The target is ribosomal RNA large subunit methyltransferase H from a Clostridiaceae bacterium.

Target sequence: MQVKLIVAGKVKEAWLRAGIAEYSKRVQPYVRLEIIEVKDAPDELPEERAKAEEGARLLAQVKPGSLTVALDLAGEEMDSPTFAGRFAKWMEEGGAQVNFLIAGSRGFSEDVLKQCQARLCMGRMTYPHQLARLIFLEQLYRACKILRNEKYHK

Starting minibinder sequence: GEEDKVIRYRVRQYDKKGKLVKERTFYIKKKYKKLIDGFVKELKKLFKENGITMEVEEAPAEAEEEANDDPFAQLLDIIRFFLFGNQ

A model of the two together, with the target as the first chain:
Amino acid sequence: MQVKLIVAGKVKEAWLRAGIAEYSKRVQPYVRLEIIEVKDAPDELPEERAKAEEGARLLAQVKPGSLTVALDLAGEEMDSPTFAGRFAKWMEEGGAQVNFLIAGSRGFSEDVLKQCQARLCMGRMTYPHQLARLIFLEQLYRACKILRNEKYHK
Amino acid sequence: GEEDKVIRYRVRQYDKKGKLVKERTFYIKKKYKKLIDGFVKELKKLFKENGITMEVEEAPAEAEEEANDDPFAQLLDIIRFFLFGNQ
């Protein structure tokens, strides 16, 4: 089973990089994980221009026809058991491959959203976009543990 | 030993008017204190930049309190505390 996590922007904080590395390692027994980081757009660009440039870079990493899910505040919010079931279903539908996209701080372009088969919300509250990577990887790890009936803390 | 002692962290969220929205107690092992303090410091800064006020109060746990041995899971529990029900 393969998961591509395609993200716009860099994680600058060493503690976030350490957490991302830890959960990337933890998911290894369950899925083949690839994290692809694309460059975010310059801060001075108008919002719609920045979304378009970042969106094009994200989509360049998506194989045409592959099942792709946007991590998006307007998406479906799920608890961990629901996400685990949905992830398993997406893996079936995607031929054992699923892509997850994380936008930069300015969000997704409409072109990116049109290419996605689903939209997942990890929480309705605004949080720093740099946390999304860590939160998603932890949720993915929880889903893997749930699907295998294995215990994970809380 | 001293490193197996448990430290209690009370984590609180406040709204823009300074009213307490929610709080939760987290337990960590003393041996992870420096790591968790570093994470908490950076997390508070990051949340504040995004309009979220987080306060953390430390106190020694009572004798025989339990803490898990996974400091990353505890950090993520704190983060998830703010993702769900941060009203």
């Amino acid at each position: 089973m393969q998961v591509k996590l395609i993200v716009a922007g860099k994680v600058k904080e060493a503690w976030l990089r350490a957490g991302i590395a830890e959960y990337s390692k933890r998911v290894q027994p369950y899925v083949r994980l690839e994290i692809i980081e694309v460059k975010d757009a310059p801060d001075e660009l108008p919002e719609e221009r920045a979304k378009a440039e970042e969106g094009a870079r994200l989509l360049a990493q998506v194989k045409p026809g592959s099942l792709t899910v946007a991590l998006d505040l307007a998406g479906e919010e799920m608890d961990s058991p629901t996400f685990a079931g949905r992830f398993a279903k997406w893996m079936e539908e995607g031929g054992a491959q699923v892509n997850f996209l994380i936008a930069g701080s300015r969000g997704f372009s409409e072109d990116v959203l049109k290419q996605c088969q689903a939209r997942l919300c990890m929480g309705r509250m605004t949080y720093p976009h740099q946390l999304a990577r860590l939160i998603f990887l932890e949720q993915l790890y929880r889903a893997c543990k749930i699907l295998r009936n294995e215990k994970y803390h809380k | 030993g001293e490193e197996d002692k448990v430290i209690r962290y009370r984590v609180r969220q406040y709204d823009k008017k300074g009213k307490l929205v929610k709080e939760r107690t987290f337990y960590i092992k003393k041996k992870y204190k420096k790591l968790i303090d570093g994470f908490v410091k950076e997390l508070k800064k990051l949340f504040k930049e995004n309009g979220i006020t987080m306060e953390v109060e430390e106190a020694p746990a009572e004798a025989e309190e339990e803490a898990n041995d996974d400091p990353f899971a505890q950090l993520l529990d704190i983060i998830r505390f703010f993702l769900f029900g941060n009203q």

All structures and outcomes here are computed predictions, untested by experiment.

## Design 1: F72->E

Q: The starting binder is the first reference. Its F72, in helix 2, lies against target A18, G19, E22 and Y23. What does F72->E do?

A: The design ranks far lower, and the calculation cannot place it reliably on the target. Glutamate probably fails to fill the ring's space while bringing negative charge near target E22. F72 stays.

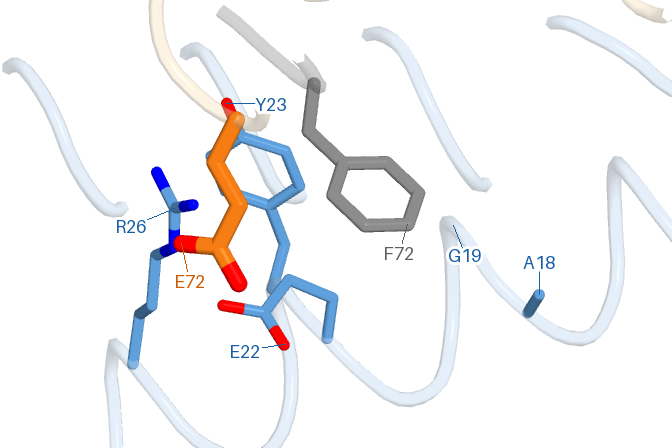
F72->E overlaid on the reference pose near target A18, G19, E22 and Y23, with the old side chain gray, the new one orange and target residues blue. Only one of the repeated predictions is pictured each time, with dashes for its possible hydrogen bonds; only those that persist from model to model count as bonds in the text.

## Design 2: F72->H/A73->S/L76->R

Q: Beside binder F72, A73 makes a backbone hydrogen bond to target Y23 and touches Y152 and H153. Binder L76 meets target Y23, L134 and E138. How does F72->H/A73->S/L76->R fare?

A: It is strongly disfavored by the calculation and is dropped. No dependable binding arrangement emerges. Making this face of helix 2 more polar may spoil its packing, though no single mutation can be blamed.

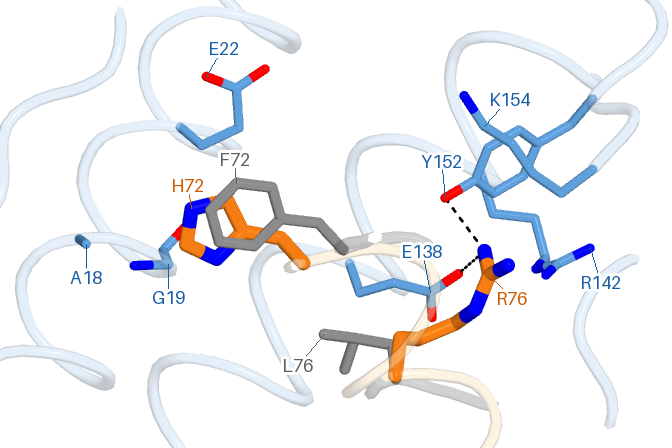
F72->H and L76->R, with target A18, G19, E22, E138 and R142.

## Design 3: L76->Y

Q: What if L76->Y alone replaces the binder leucine that rests against target Y23, L134 and E138?

A: The ranking is about the same, and the reference stands. Tyrosine keeps target E138 and trades Y23 and L134 for I135, while binder A73 loses target Y152. Gains and losses may roughly cancel.

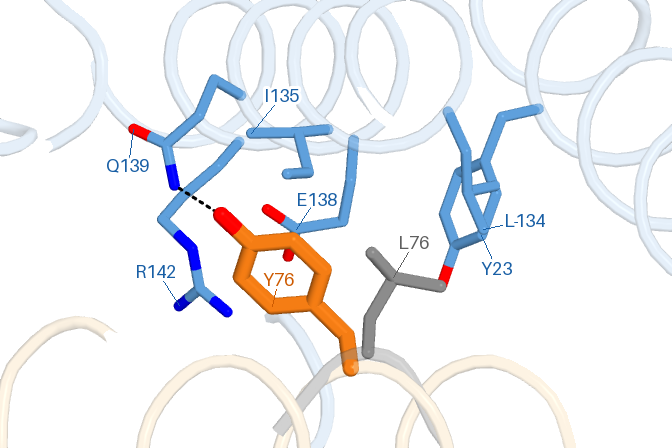
L76->Y among target Y23, L134, I135 and E138.

## Design 4: L46->I

Q: In helix 1, binder L46 touches target P128 and L131. What follows from L46->I?

A: Computed binding goes up, making this the new reference. Isoleucine retains only target P128. Elsewhere, binder F84 gains target I135, binder F72 and A73 lose target Y23, and A73 also loses target Y152. The branched side chain may reseat the helices, but the contacts do not clearly explain the gain.

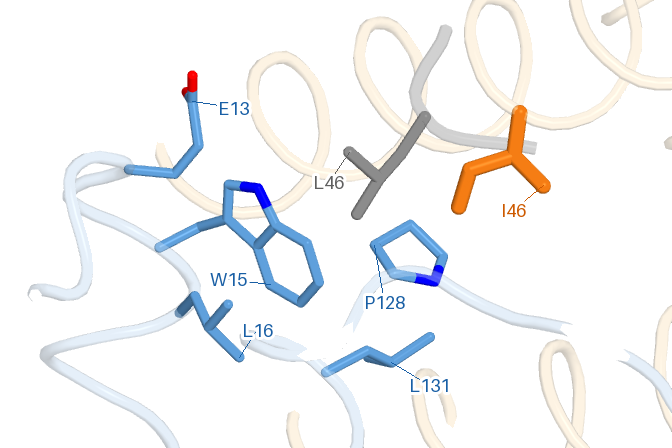
L46->I beside target W15, P128 and L131.

## Design 5: D70->S

Q: Binder D70, in the loop before helix 2, forms a salt bridge with target R26. How does D70->S compare?

A: It ranks lower, so D70 stays. Serine only grazes target E22 and R26, and the backbone hydrogen bond from binder G38 to target W15 disappears. Losing the charge pair is the likely cost.

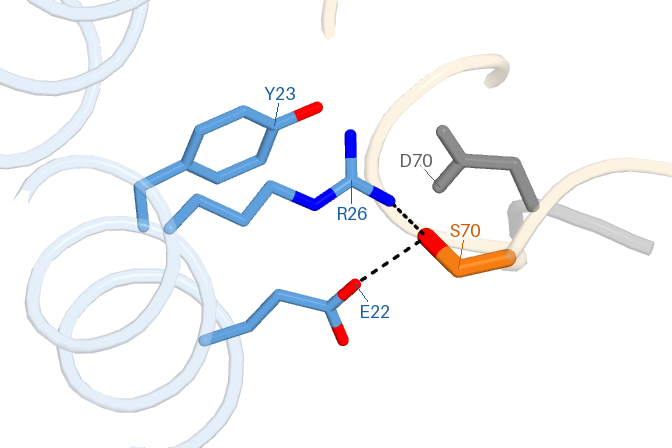
D70->S near target E22, Y23 and R26.

## Design 6: E42->D/L75->F/F84->D

Q: Binder E42 (helix 1) and L75 (helix 2) both touch target W15, with E42 also near the negative target E13. Binder F84 (helix 2) meets target G123, Y127 and I135. What does E42->D/L75->F/F84->D do?

A: Computed binding goes down, and none is kept. Binder D42 and F75 still reach target W15, but the binder shifts and its L35 and G38 lose that residue. D84 finds no lasting partner, plausibly because a charge suits the largely nonpolar patch poorly, though its effect is not isolated.

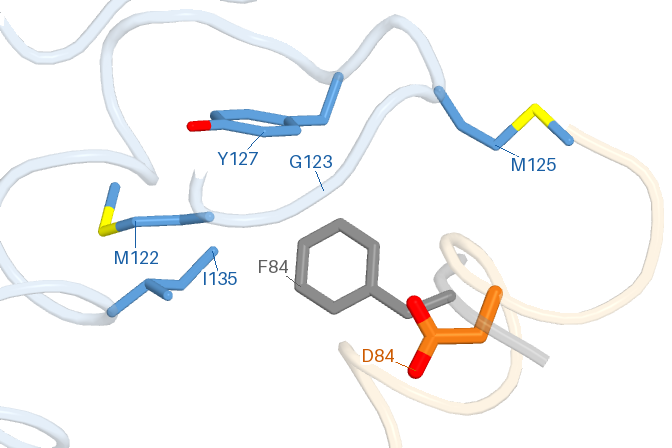
F84->D with target G123, Y127 and I135.

## Design 7: F39->L/F72->E/F84->W

Q: Binder F39, in helix 1, leans on target W15. F72 covers target A18, G19 and E22, and F84 covers target G123, Y127 and I135. Where does F39->L/F72->E/F84->W rank?

A: Far below the reference, which is retained. The modelled complex is too uncertain to read contacts from. F72->E did similar damage alone and may suffice here, so little can be learned about the other two mutations.

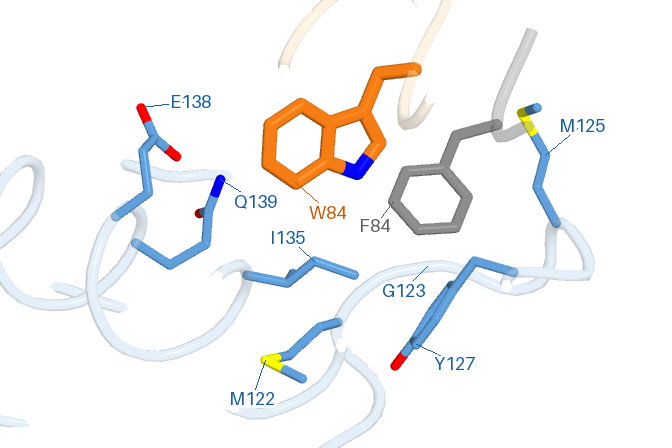
F84->W with target M122, G123, Y127 and I135.

## Design 8: F39->M/I79->M/F84->V

Q: Binder I79, in helix 2, shares target I135 with binder F84, while F39 touches target W15. What comes of F39->M/I79->M/F84->V?

A: The calculation disfavors it, and it is set aside. Binder M39 keeps target W15 and M79 adds target L131, but V84 only brushes target M125. Binder I46 and F72 regain target L131 and Y23, respectively. Valine may be too short for its patch, although either methionine could also contribute.

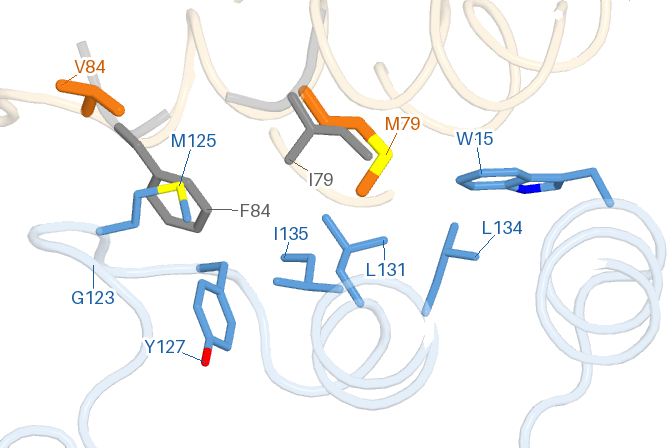
F84->V and I79->M near target M125, Y127, L131 and I135.

## Design 9: D70->L/R80->K/F84->H

Q: Binder R80, in helix 2, forms a salt bridge with target E138 near the positive R142. D70 pairs with target R26, and F84 meets target G123, Y127 and I135. How does D70->L/R80->K/F84->H fare?

A: It ranks much lower and is discarded. With no trustworthy placement, the cause is uncertain. Leucine cannot form a salt bridge, lysine has less reach than arginine, and histidine is more polar than phenylalanine, so all three could matter.

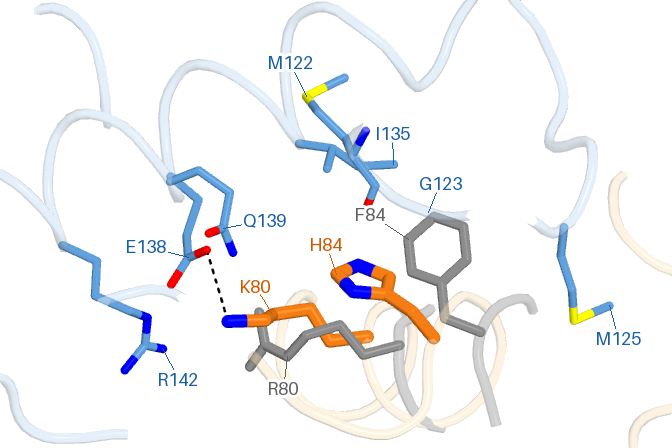
F84->H and R80->K with target M122, I135, E138 and R142.

## Design 10: L75->M

Q: Binder L75 sits against target W15. What is the effect of L75->M?

A: This design is favored by the calculation and becomes the reference, carrying L46->I with it. Methionine touches the same tryptophan and adds no partner. Its flexible, sulfur-containing chain may fit the aromatic ring better than branched leucine does.

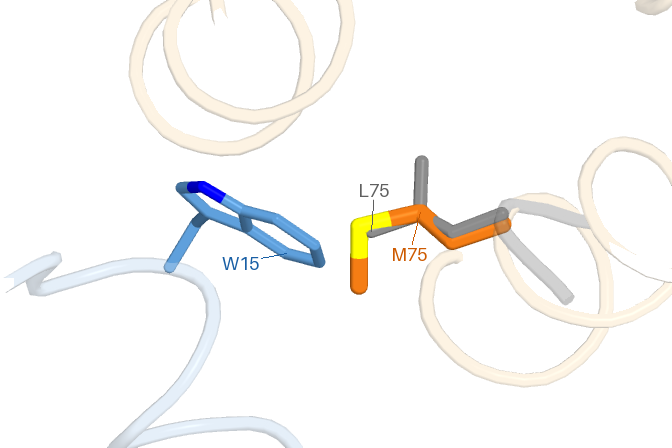
L75->M beside target W15.

## Design 11: E2->D/I46->M/D70->N

Q: Binder loop residue E2 has no stable target partner, I46 touches target P128, and D70 pairs with target R26. What happens with E2->D/I46->M/D70->N?

A: Computed binding goes down sharply, so the reference holds. Binder D2 remains unengaged, M46 adds target Y127, and N70 hardly reaches target R26. Binder N50, A73 and R80 pick up target M125, K154 and R142, respectively. The lost salt bridge may outweigh this extra packing, but the mutations are not separated here.

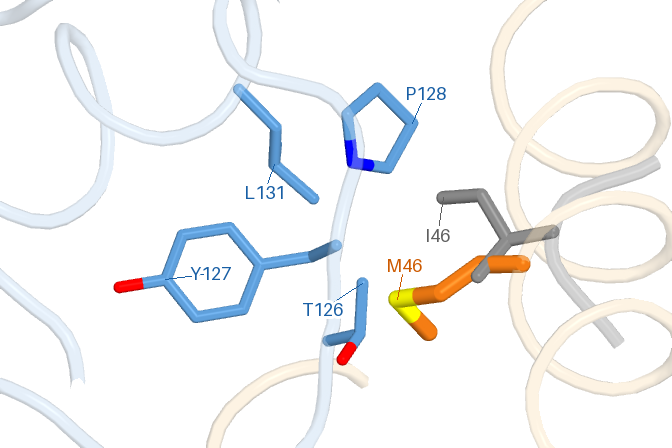
I46->M near target Y127, P128 and L131.

## Design 12: N50->R/E66->K/L76->I

Q: Binder N50, in helix 1, lightly touches target T126, loop residue E66 has no regular contact, and L76 meets target Y23, L134 and E138. How does N50->R/E66->K/L76->I compare?

A: It ranks higher, and all three mutations enter the reference. Binder R50 hydrogen bonds to the backbone of target T126, K66 remains unengaged, and I76 keeps leucine's partners. Binder L83 loses target M125. Arginine's longer reach is a plausible explanation, though the credit belongs to the set.

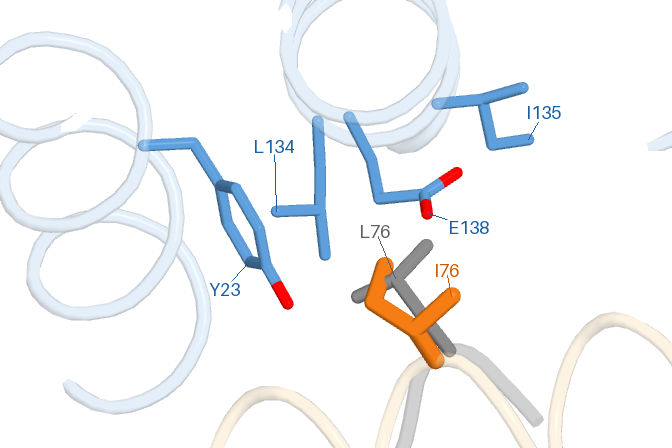
L76->I among target Y23, L134, I135 and E138.

## Design 13: N68->S

Q: Binder loop residue N68 has no persistent target contact in the reference. What does N68->S do?

A: Computed binding is essentially unchanged, and N68 stays. Serine skims target K154, and binder F47 gains target M125. These contacts seem too marginal to matter.

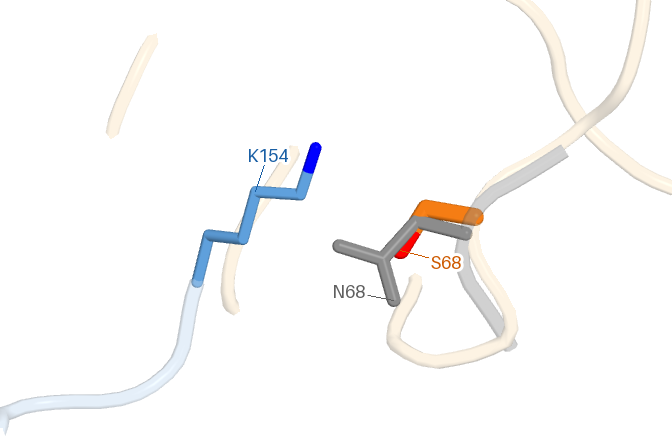
N68->S beside target K154.

## Design 14: E42->L/D70->N/F84->L

Q: Binder E42 lies on target W15 near E13, D70 pairs with target R26, and F84 touches target Y127 and I135. Where does E42->L/D70->N/F84->L rank?

A: Far lower, leaving the reference in place. Binder L42 touches target W15 and L131, L84 keeps phenylalanine's partners, and I79 gains target I135. N70 makes only faint contact with target Y23 and R26. The missing salt bridge is one suspect, but the design does not isolate it.

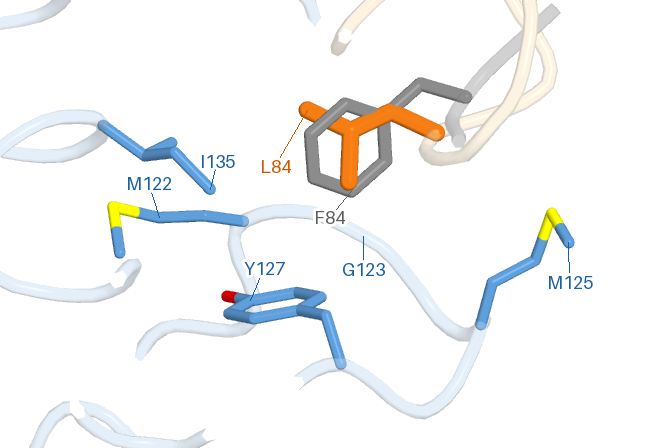
F84->L with target M125, Y127 and I135.

## Design 15: D70->N

Q: What does D70->N do alone, at the binder position that pairs with target R26?

A: The design ranks lower and is not kept. Asparagine is close to aspartate in size but neutral, and it merely brushes target Y23 and R26. Together with the serine result, this suggests that the charge is what counts.

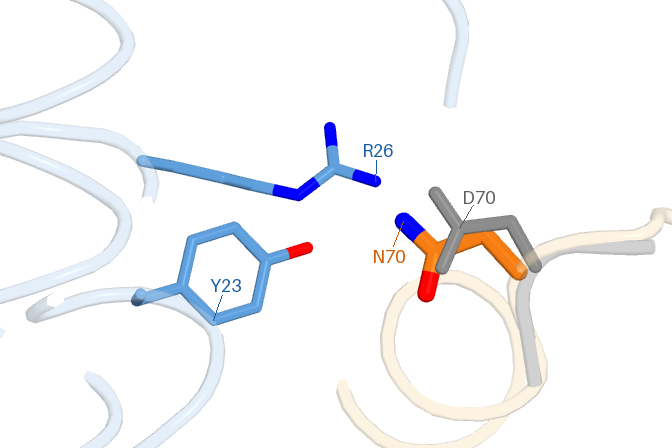
D70->N near target Y23 and R26.

## Design 16: E42->L/N68->S/F84->L

Q: Binder E42 touches target W15, N68 has no firm partner, and F84 meets target Y127 and I135. How does E42->L/N68->S/F84->L fare?

A: It is disfavored by the calculation and dropped. Both leucines and binder I79 make the same contacts as in design 14, and S68 grazes target K154. Since N68->S was neutral alone, one or both leucines probably carry the cost.

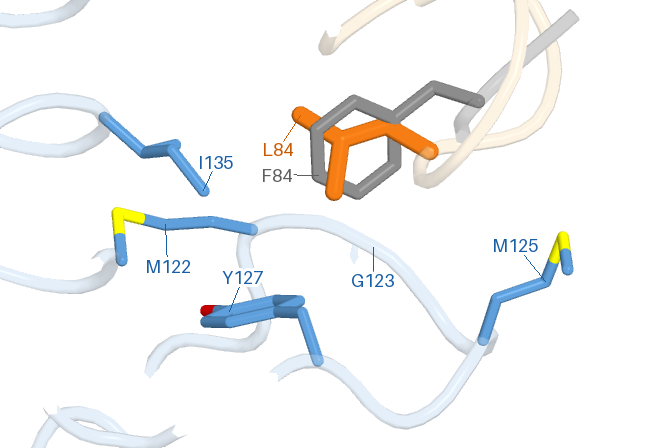
F84->L beside target M122, Y127 and I135.

## Design 17: E42->L

Q: Binder E42 rests on target W15 with its negative charge close to target E13. What happens with E42->L alone?

A: Computed binding goes down, so E42 stays. Leucine keeps target W15, adds L131 and removes the apparent repulsion, so the contacts do not account for the result. Glutamate may suit a partly water-exposed position better.

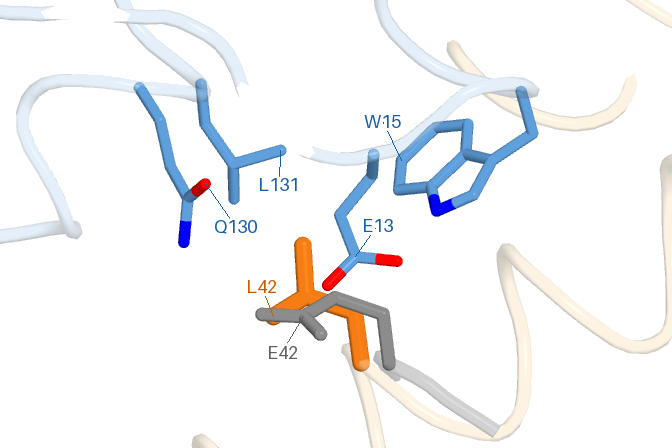
E42->L with target E13, W15 and L131.

## Design 18: F84->L

Q: Binder F84 lies against target Y127 and I135. What happens with F84->L alone?

A: It ranks about level with the reference, which is kept. Leucine holds both partners, and binder I79 gains target I135, so an aromatic ring seems unnecessary here. The large drop in design 14 therefore probably reflects E42->L and D70->N together.

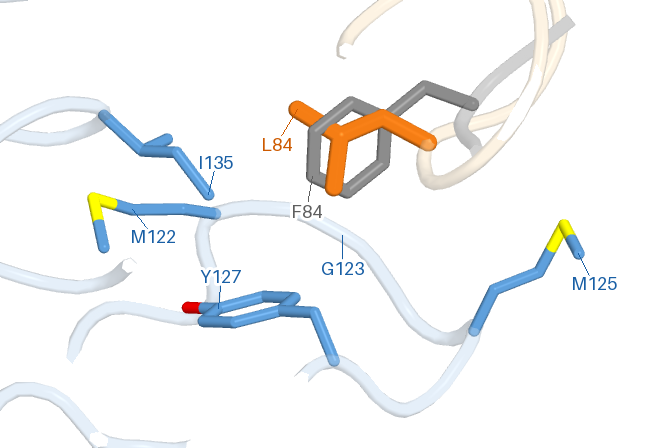
F84->L near target G123, Y127 and I135.

## The final design

The best overall is design 12, which carries L46->I/N50->R/E66->K/L75->M/L76->I. It ranks far higher than the start, and its interface is predicted with confidence.

Final sequence: GEEDKVIRYRVRQYDKKGKLVKERTFYIKKKYKKLIDGFVKELKKIFKERGITMEVEEAPAEAEEKANDDPFAQMIDIIRFFLFGNQ

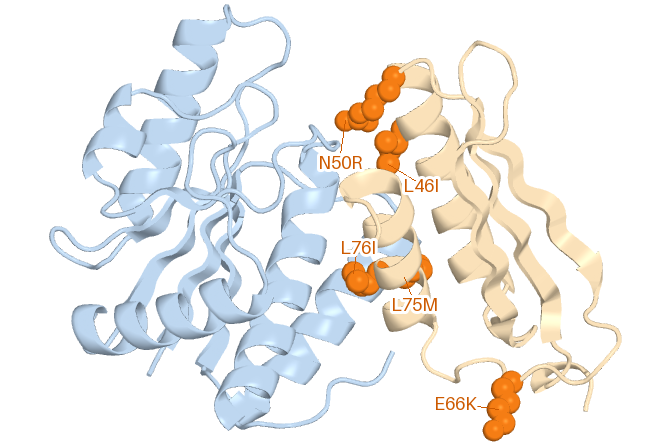
The final complex, with the target pale blue, the binder pale orange and side chains that differ from the start as orange spheres.

## What this target wants

The predictions favor a largely nonpolar face on binder helix 2. F72 covers target A18, G19, E22 and Y23, while I76 meets target Y23, L134 and E138. Leucine and tyrosine perform alike at binder position 76, and isoleucine is favored as part of a set. At position 84, phenylalanine or leucine serves against target Y127 and I135.

Target W15 is surrounded by binder L35, F39, E42 and M75. Here the calculation prefers methionine to leucine at 75, and glutamate to leucine at 42. Further along helix 1, it prefers isoleucine to leucine at 46, against target P128.

The favored polar contacts are the salt bridges from binder D70 to target R26 and from binder R80 to target E138, plus the hydrogen bond from binder R50 to the backbone of target T126. The negative charge at 70 has the firmest support, since positions 50 and 80 never change alone.

The predictions argue against glutamate at 72 and neutral replacements at 70. Combined mutations also suggest avoiding arginine at 76 and short or polar side chains at 84. Extra contacts alone are a poor guide: several designs gain them and rank lower, while modest changes in nonpolar shape at 46 and 75 raise computed binding.